The target, a GAF domain-containing protein from Alphaproteobacteria: MTTLTVDLSVLMRAQTQLNQPYSLFQTVQDICEARFGFRFLTVLKNLPGTGNVMRMHSSEPDYPTGALKPMGLTEWGKVVLDGGQSWLGNSREDVLWAFPDAELILSKGCEACACAPVVWAGRCVGVLSLNAARDSYSSEDMTDINLIAQTLAPALI

The starting design, a 63-residue minibinder: MEALLESMVERAARFSAGLSPEQREQFARYMGAYFNQTLRALGYEASEATYQEFVERYREAMR

Predicted complex (target, then binder):
Amino acid sequence: MTTLTVDLSVLMRAQTQLNQPYSLFQTVQDICEARFGFRFLTVLKNLPGTGNVMRMHSSEPDYPTGALKPMGLTEWGKVVLDGGQSWLGNSREDVLWAFPDAELILSKGCEACACAPVVWAGRCVGVLSLNAARDSYSSEDMTDINLIAQTLAPALI
Amino acid sequence: MEALLESMVERAARFSAGLSPEQREQFARYMGAYFNQTLRALGYEASEATYQEFVERYREAMR
Repeated sequence: MTTLTVDLSVLMRAQTQLNQPYSLFQTVQDICEARFGFRFLTVLKNLPGTGNVMRMHSSEPDYPTGALKPMGLTEWGKVVLDGGQSWLGNSREDVLWAFPDAELILSKGCEACACAPVVWAGRCVGVLSLNAARDSYSSEDMTDINLIAQTLAPALI
Repeated sequence: MEALLESMVERAARFSAGLSPEQREQFARYMGAYFNQTLRALGYEASEATYQEFVERYREAMR
């Protein structure tokens, strides 16, 4: 496994490529798959003043891009979107607490979700989410995922 | 199918507590699409009819 420093350097270089935001999203997806694994991965953009997030990237066809979610009024939204805090769910109960679409997540075998806020100028501009089986992600993984998520900021501002 | 429908409608209603009527209509469409995707993921047929059944049940729950 490459060091995190090497992977962050790759992500910085990915920001310079012409085919944005797709090059950056795909590079984040590839690095996250190699380092942590996932059943599926998404990137959400927080839409300020609307109470909505928009899915900008998805590795899963059942989670298409462009969908709007009114997540700003949820308890999860208060933690991640308003508070700019990472959130790590590692059980069925955590998924059911967090997401209105929990049944689809659970149907894919996902009982864990690592959600890393992308914070720009003190505000959450988006979220990187990895979904997998129960207990797939540690607090150490979450630290690394949080750093990787910050590389997404230019695509989400 | 009926148990999944009831479960997803109940959850959608619970997540709707602070939404305006306009936001609830947007959320109904969002959740109706995910009901169909959940049906497909579980091996059931999904259609415009299953989407509309979800949306109508959700509207009833929010009355």

The site centres on target residues Leu96 to Leu104, where a loop presents Phe99, Pro100 and Asp101 and leads into a helix carrying Glu103 and, further along, Ser107. Target Asp62 and the stretch from Ala67 to Thr74 flank it. The binder lays two helices across this surface, with Ser7, Arg11 and Phe15 on the first and a face running from Phe27 to Leu42 on the second. Every residue mentioned here with a number of 50 or higher belongs to the target.

All structures and all verdicts on binding are computed, not measured. Each design is built on the incumbent, the best so far, and compared with it.

Phe15Arg + Gln26Lys scores below the starting design. Binder Phe15 rests against target Thr74, Ala98, Phe99 and Pro100, whereas Gln26 only grazes the target. The variant cannot be placed reliably, but putting a charge where an aromatic ring meets a largely nonpolar patch is a plausible cost.

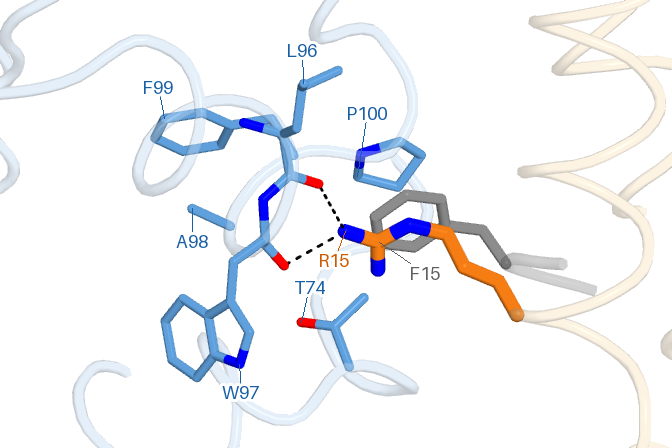
Phe15Arg among target Thr74, Ala98, Phe99 and Pro100, with the old side chain gray, the new one orange and the target residues blue. Throughout, dashed lines are the polar contacts of just the one model drawn; the text goes by what most predictions agree on, which may be fewer bonds.

Arg11Asn + Gly18Leu is predicted to be harmful. Binder Arg11 hydrogen-bonds to the backbone of target Leu96, lies along Pro100 and forms a salt bridge with Glu103. Asparagine is neutral and probably too short to do all that. No dependable pose emerges, so a contribution from leucine at 18, in the binder loop near target Leu73, remains possible.

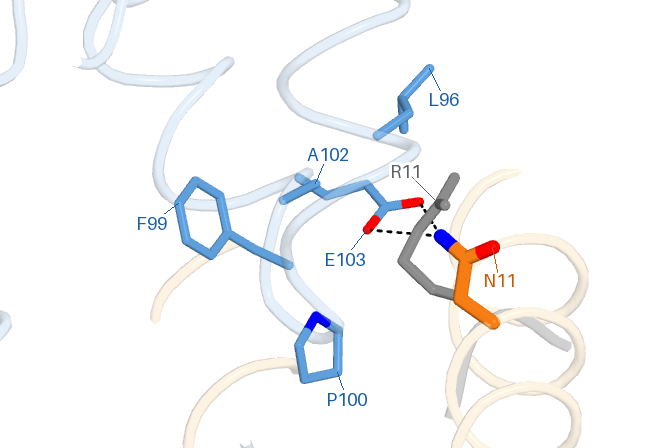
Arg11Asn beside target Leu96, Pro100 and Glu103.

Gln26Asn + Tyr30Gln is predicted to be harmless, scoring about level with the incumbent, which stays. Binder Tyr30 leans on target Lys69; the glutamine instead hydrogen-bonds to the backbone of Thr50, while Asn26 finds no lasting partner. The binder shifts, gaining contacts from its second helix to target Leu68, Lys69 and Pro70 and losing some from its first helix to Ala98 and Glu103. These may roughly cancel.

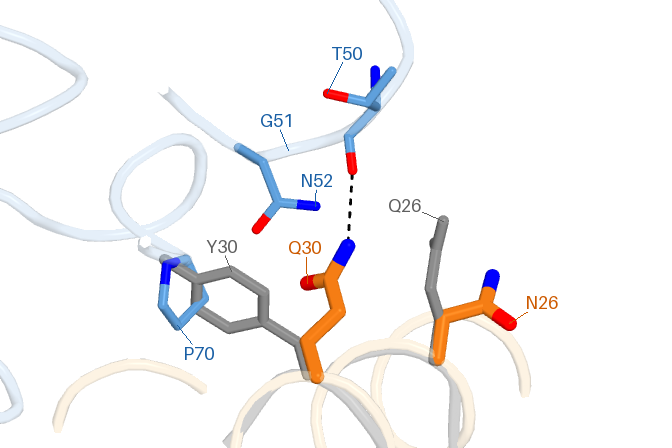
Gln26Asn and Tyr30Gln near target Thr50, Asn52 and Pro70, with the old binder superposed on the new pose.

For Arg11His + Thr38Ile, the predicted effect is strongly negative. Histidine is shorter than arginine and mostly uncharged, a poor stand-in beside target Glu103. Isoleucine, meanwhile, adds bulk where binder Thr38 meets target Glu103 and Leu104. Either could be responsible, and the modelled complex is too uncertain to tell.

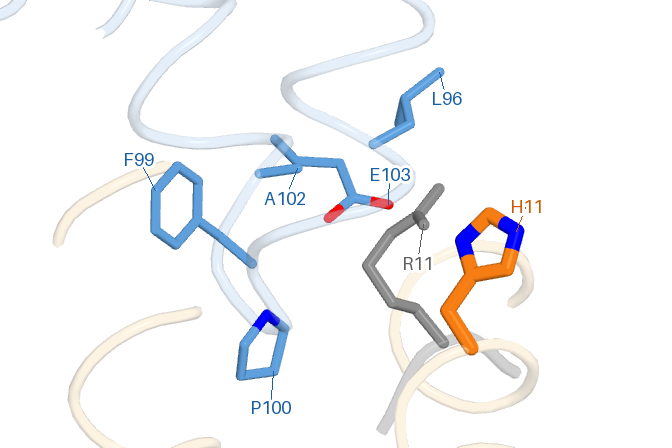
Arg11His, superposed on the incumbent's pose, with target Leu96, Pro100 and Glu103.

Arg11Phe + Tyr30Ser scores far below the incumbent. A phenyl ring at binder position 11 could in principle cover target Pro100, but it offers neither a hydrogen bond nor a charge. Serine also removes the ring that meets target Lys69. With no trustworthy pose, these remain chemical inferences.

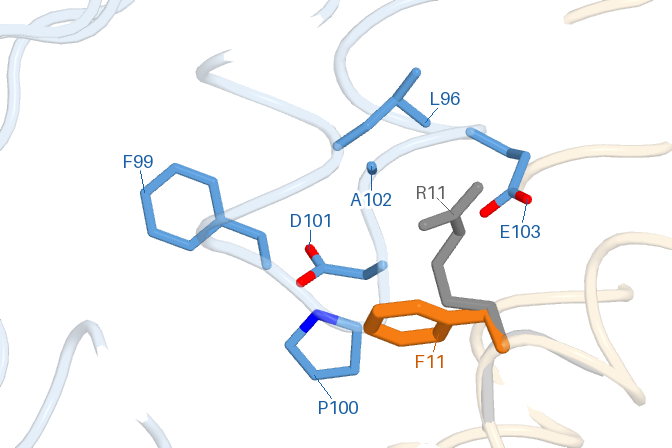
Arg11Phe, overlaid on the incumbent's pose, near target Leu96, Pro100 and Glu103.

Arg11Glu + Ala41Leu is predicted to be very harmful. Reversing the charge at binder position 11 would set a carboxylate beside target Glu103, probably turning attraction into repulsion. Binder Ala41 only brushes the target, around Leu104 and Ser107, and whether leucine fits there is unclear because the variant has no well-defined placement.

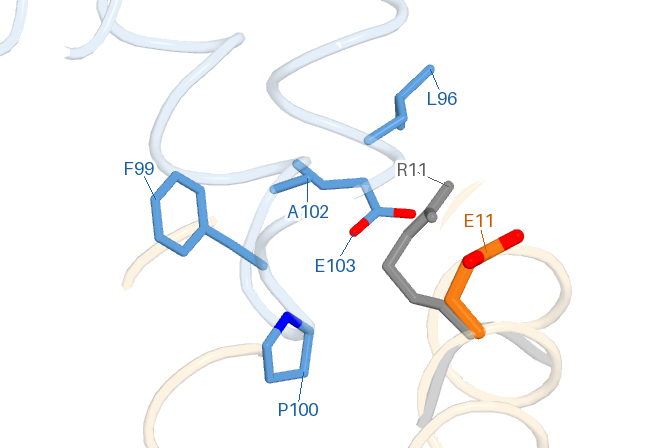
Arg11Glu, placed in the incumbent's pose, with target Leu96, Pro100 and Glu103.

Phe15Tyr + Tyr30Val scores below the incumbent. Tyrosine adds only a hydroxyl to binder Phe15, but near target Ala98 and Phe99 that group might lack room or a partner. Valine shortens position 30 and is less at home in a helix. The pose is too doubtful to support either explanation.

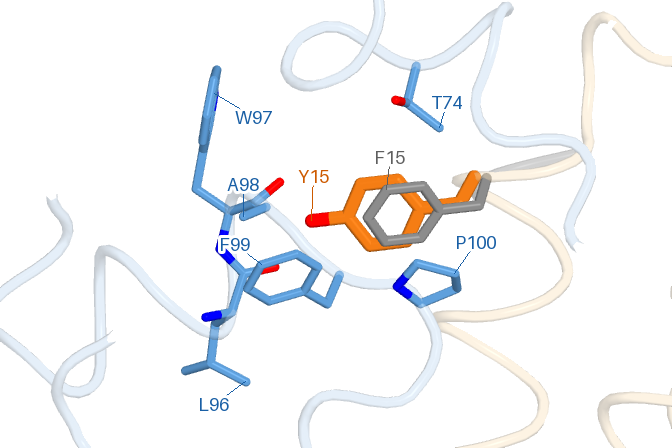
Phe15Tyr, superposed on the incumbent's pose, among target Thr74, Ala98, Phe99 and Pro100.

The predicted effect of Arg11His + Tyr30Leu is strongly negative. Leucine keeps binder position 30 hydrophobic, though no reliable pose shows whether it reaches target Lys69. Histidine at 11 has now fared badly with different companions, which points toward the loss of arginine as the common cause.

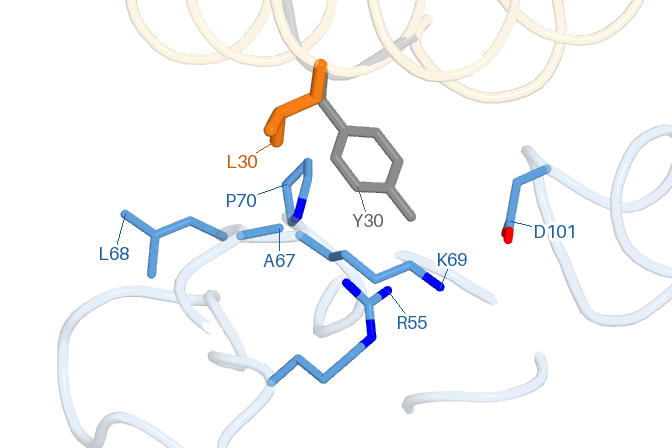
Tyr30Leu, overlaid on the incumbent's pose, near target Leu68, Lys69 and Pro70.

Arg11Tyr + Gln26Met also scores far below the incumbent. Tyrosine can donate a hydrogen bond, but it is rigid and cannot form a salt bridge with target Glu103. Since binder Gln26 hardly engages target Asn52 and Leu68, position 11 is the likelier culprit, although the new contacts cannot be assigned.

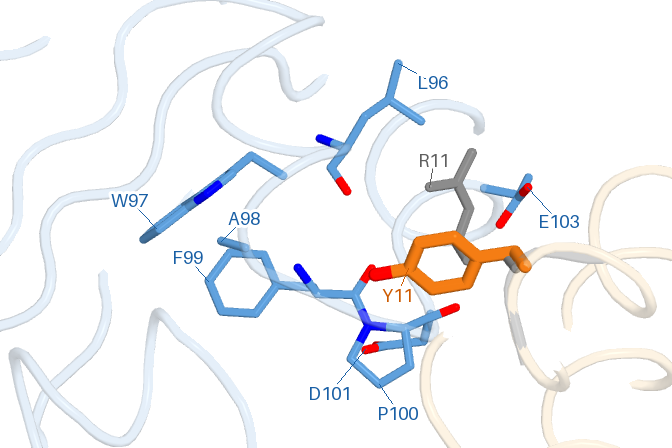
Arg11Tyr, placed in the incumbent's pose, beside target Leu96, Phe99, Pro100 and Glu103.

Phe15Arg + Ala41Leu has a negative predicted effect. The binder again gives up its ring against target Phe99 and Pro100, and again has no convincing placement. That loss is a reasonable suspect, but both substitutions have appeared in losing designs and neither is isolated. The starting design remains the incumbent.

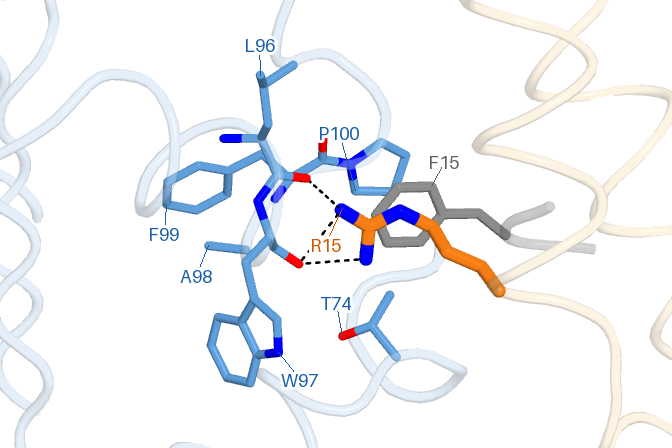
Phe15Arg with target Thr74 and Leu96 through Pro100.

Gln23Phe + Gln37Ala scores far above the starting design and becomes the incumbent. Binder Gln37 hydrogen-bonds to the backbone of target Asp62; alanine gives that up and sits against Leu104. Alanine favors a helix, and a compact nonpolar contact may be worth more here than a hydrogen bond from a flexible side chain. Binder Phe23 merely skims target Thr50 and Asn52. The contacts do not account for so large a gain, and the credit belongs to the pair.

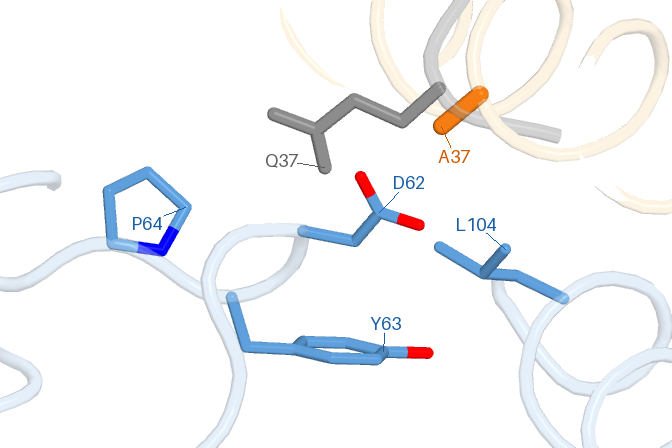
Gln37Ala near target Asp62, Tyr63 and Leu104.

On this new background, Phe15Tyr + Gln26Leu is predicted to be very harmful. Binder Phe15 still occupies the patch formed by target Thr74, Ala98, Phe99 and Pro100, and the variant yields no credible pose. Another loss involving tyrosine suggests that the patch tolerates the hydroxyl poorly, though leucine at the peripheral position 26 may contribute.

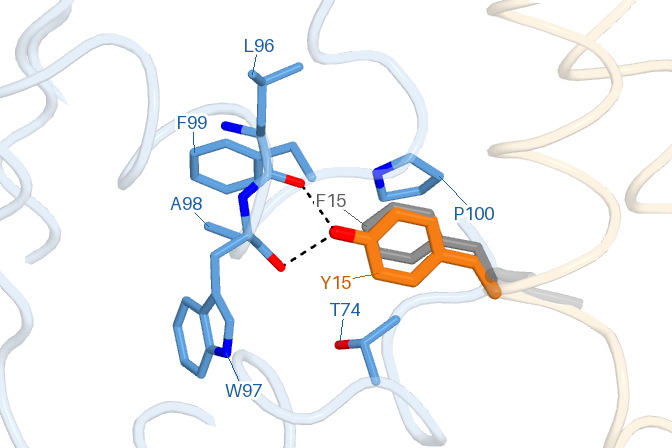
Phe15Tyr beside target Thr74, Ala98, Phe99 and Pro100.

Tyr34Ser + Ala41Val is predicted to be helpful, and both substitutions are carried forward. Binder Tyr34 hydrogen-bonds to target Arg55 and contacts Tyr63, Asp101 and Leu104, while serine scarcely reaches the surface. However, binder Tyr30 and Met31 now meet target Asp101, Tyr30 with a hydrogen bond, and Val41 settles against Ser107. Removing the large ring may let its neighbors close in while valine fills a small gap. Together these changes apparently outweigh the losses, which include the packing of Arg11 against target Glu103 and of Tyr30 against Leu68.

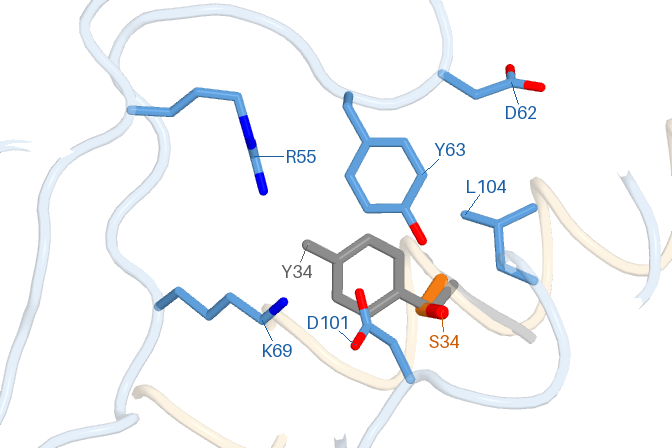
Tyr34Ser among target Arg55, Tyr63, Asp101 and Leu104.

Tyr30Ser + Val41Ala scores far below the new incumbent. Binder Tyr30 by now spans target Lys69, Pro70 and Asp101; serine loses those contacts, hydrogen bond included, and only grazes Leu68. Alanine at 41 retreats from target Ser107, and binder Gln26 loses a hydrogen bond to Asn52. The second helix thus thins in separate places, which a new contact between binder Leu19 and target Pro70 does not seem to offset.

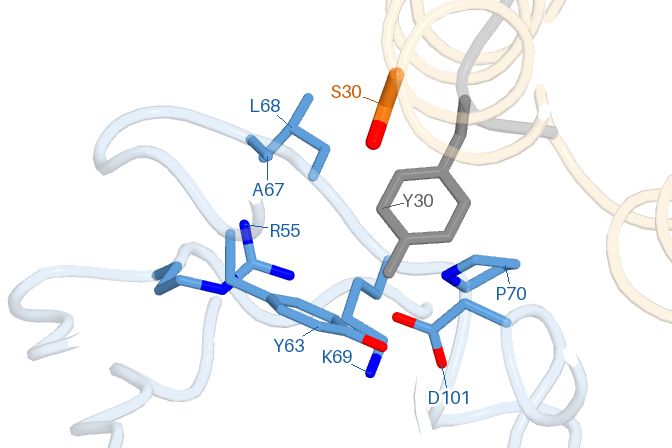
Tyr30Ser near target Leu68, Lys69, Pro70 and Asp101.

With Phe15Val + Phe23Asn, the predicted effect is negative. Valine at binder position 15 still touches target Pro100 but no longer reaches Thr74, Ala98 or Phe99, and nearby Arg11 loses its hydrogen bond to the Leu96 backbone. Position 23 is marginal with either side chain, and binder Gln26 gains a hydrogen bond to the backbone of target Leu68. The likely reading is that position 15 needs size as well as hydrophobicity.

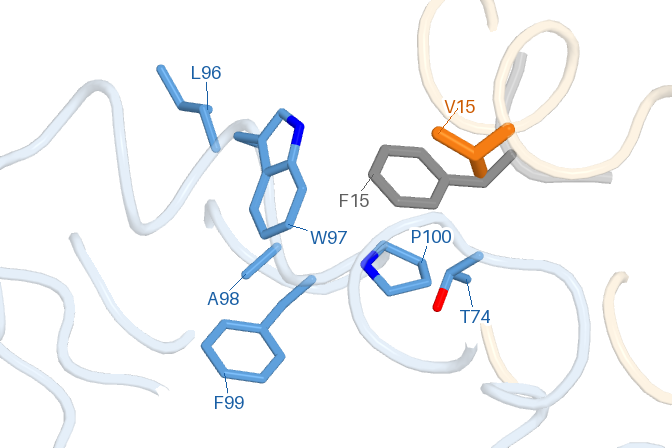
Phe15Val with target Thr74, Ala98, Phe99 and Pro100.

Phe27Val + Thr38Arg is predicted to be very harmful. Binder Phe27 bridges target Pro70 and Pro100, the kind of surface an aromatic ring suits, and valine is probably too small to span them. Arginine brings a long, charged chain to where binder Thr38 meets target Glu103 and Leu104. Crowding is conceivable, but the variant's position is unresolved.

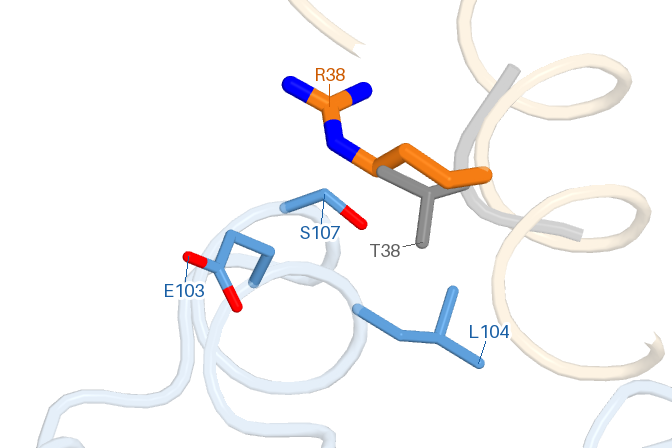
Thr38Arg beside target Glu103, Leu104 and Ser107.

Ser7Arg + Tyr30Glu scores above the incumbent and replaces it. At binder position 7, a hydrogen bond to target Glu103 becomes a salt bridge. Glu30 rests against target Ala67, giving up the tyrosine's contacts with Lys69, Pro70 and Asp101. Binder Leu19 gains target Pro70 and Gln26 loses its bond to Asn52, but both also happen with Tyr30Ser + Val41Ala, so they hardly explain the gain. The new charge pair is an attractive explanation, although its effect is not separated from that of Glu30.

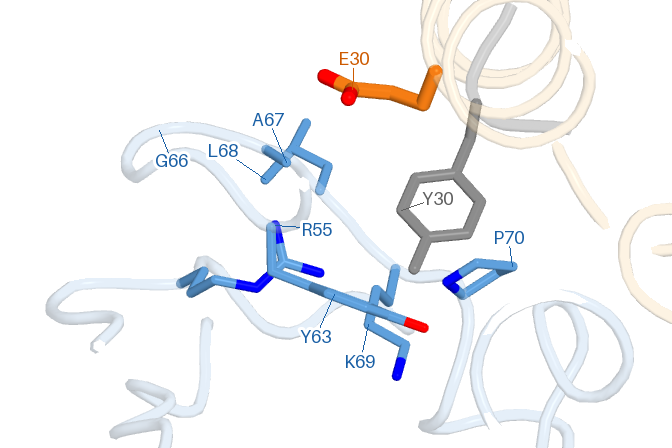
Tyr30Glu near target Arg55, Ala67, Lys69 and Pro70.

Arg11Met + Phe23Pro has a strongly negative predicted effect. In this incumbent, binder Arg11 lies against target Leu96, Pro100 and Ala102 and keeps its hydrogen bond to the Leu96 backbone. Methionine mimics the aliphatic stem but cannot donate that bond, and proline may disturb the binder's second helix. No reliable pose is available to distinguish the two.

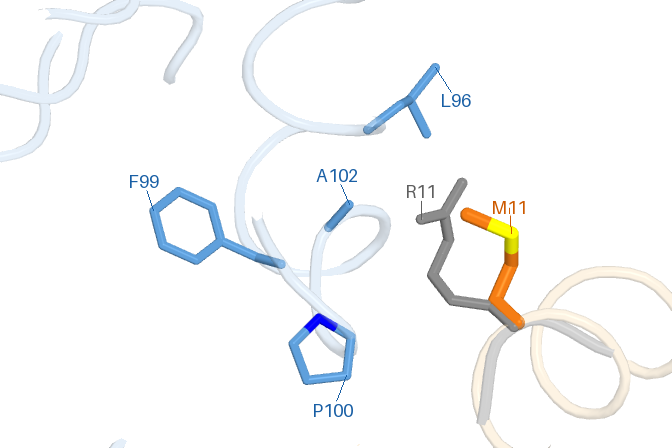
Arg11Met, superposed on the incumbent's pose, with target Leu96, Pro100 and Ala102.

Arg11Thr + Phe27Lys scores far below the incumbent. Threonine at binder position 11 is probably too short to reach the backbone of target Leu96, and lysine replaces the ring between Pro70 and Pro100 with a flexible, charged chain. The placement is uncertain, but both substitutions would be expected to weaken the hold around Pro100.

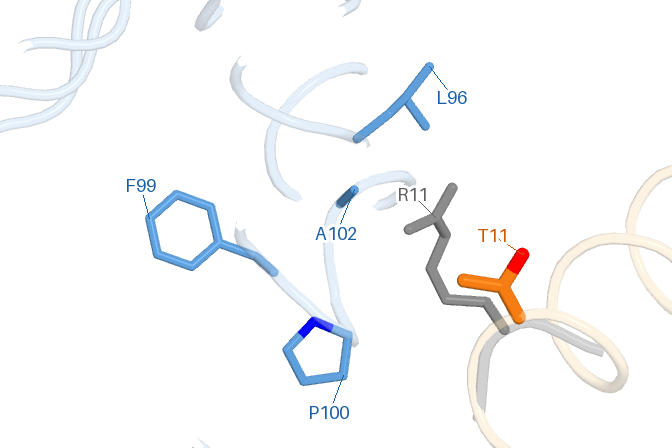
Arg11Thr, overlaid on the incumbent's pose, beside target Leu96, Pro100 and Ala102.

The best design overall carries Ser7Arg + Gln23Phe + Tyr30Glu + Tyr34Ser + Gln37Ala + Ala41Val. It scores far above the start, and its interface is predicted with confidence.

Its sequence: MEALLERMVERAARFSAGLSPEFREQFAREMGASFNATLRVLGYEASEATYQEFVERYREAMR

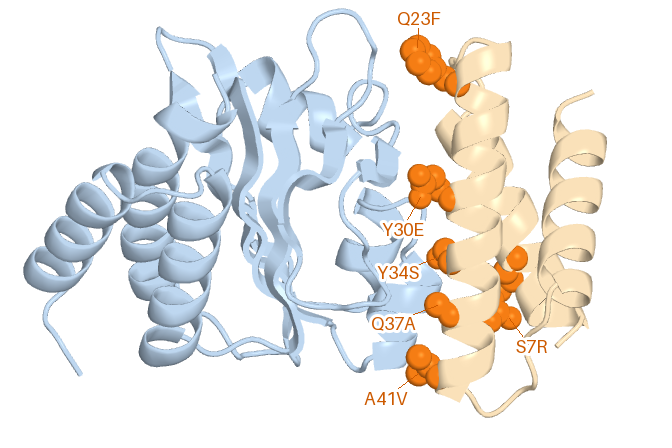
The whole final complex, with the target pale blue, the binder pale orange and the side chains that differ from the start as orange spheres.

The predictions favor a binder that surrounds target Pro100 with nonpolar surface and meets the nearby polar groups with arginine. Binder Phe15, Phe27 and Met31 supply that surface, along with the stem of Arg11, which also hydrogen-bonds to the backbone of target Leu96. Every design that replaces Arg11, Phe15 or Phe27 scores below its incumbent, although always with a second substitution present. Target Glu103 is paired with binder Arg7 and flanked by Leu4, Met8 and Thr38.

Along the second helix, the predictions favor compact side chains: serine at 34, alanine at 37 and threonine at 38 near target Leu104, and valine at 41, joining Leu42 against Ser107. Binder position 30 depends on context, with tyrosine, glutamine and glutamate each acceptable in some combination. Positions 23 and 26 lie at the rim, where phenylalanine and glutamine are retained without a clear structural reason.

The changes to avoid, on this computed evidence, are replacing the arginine at 11, putting a charged, hydroxylated or small side chain at 15, and removing the ring at 27. Serine at 30, bulkier residues at 38, leucine at 41 and proline at 23 also deserve caution, since they appear only in losing pairs.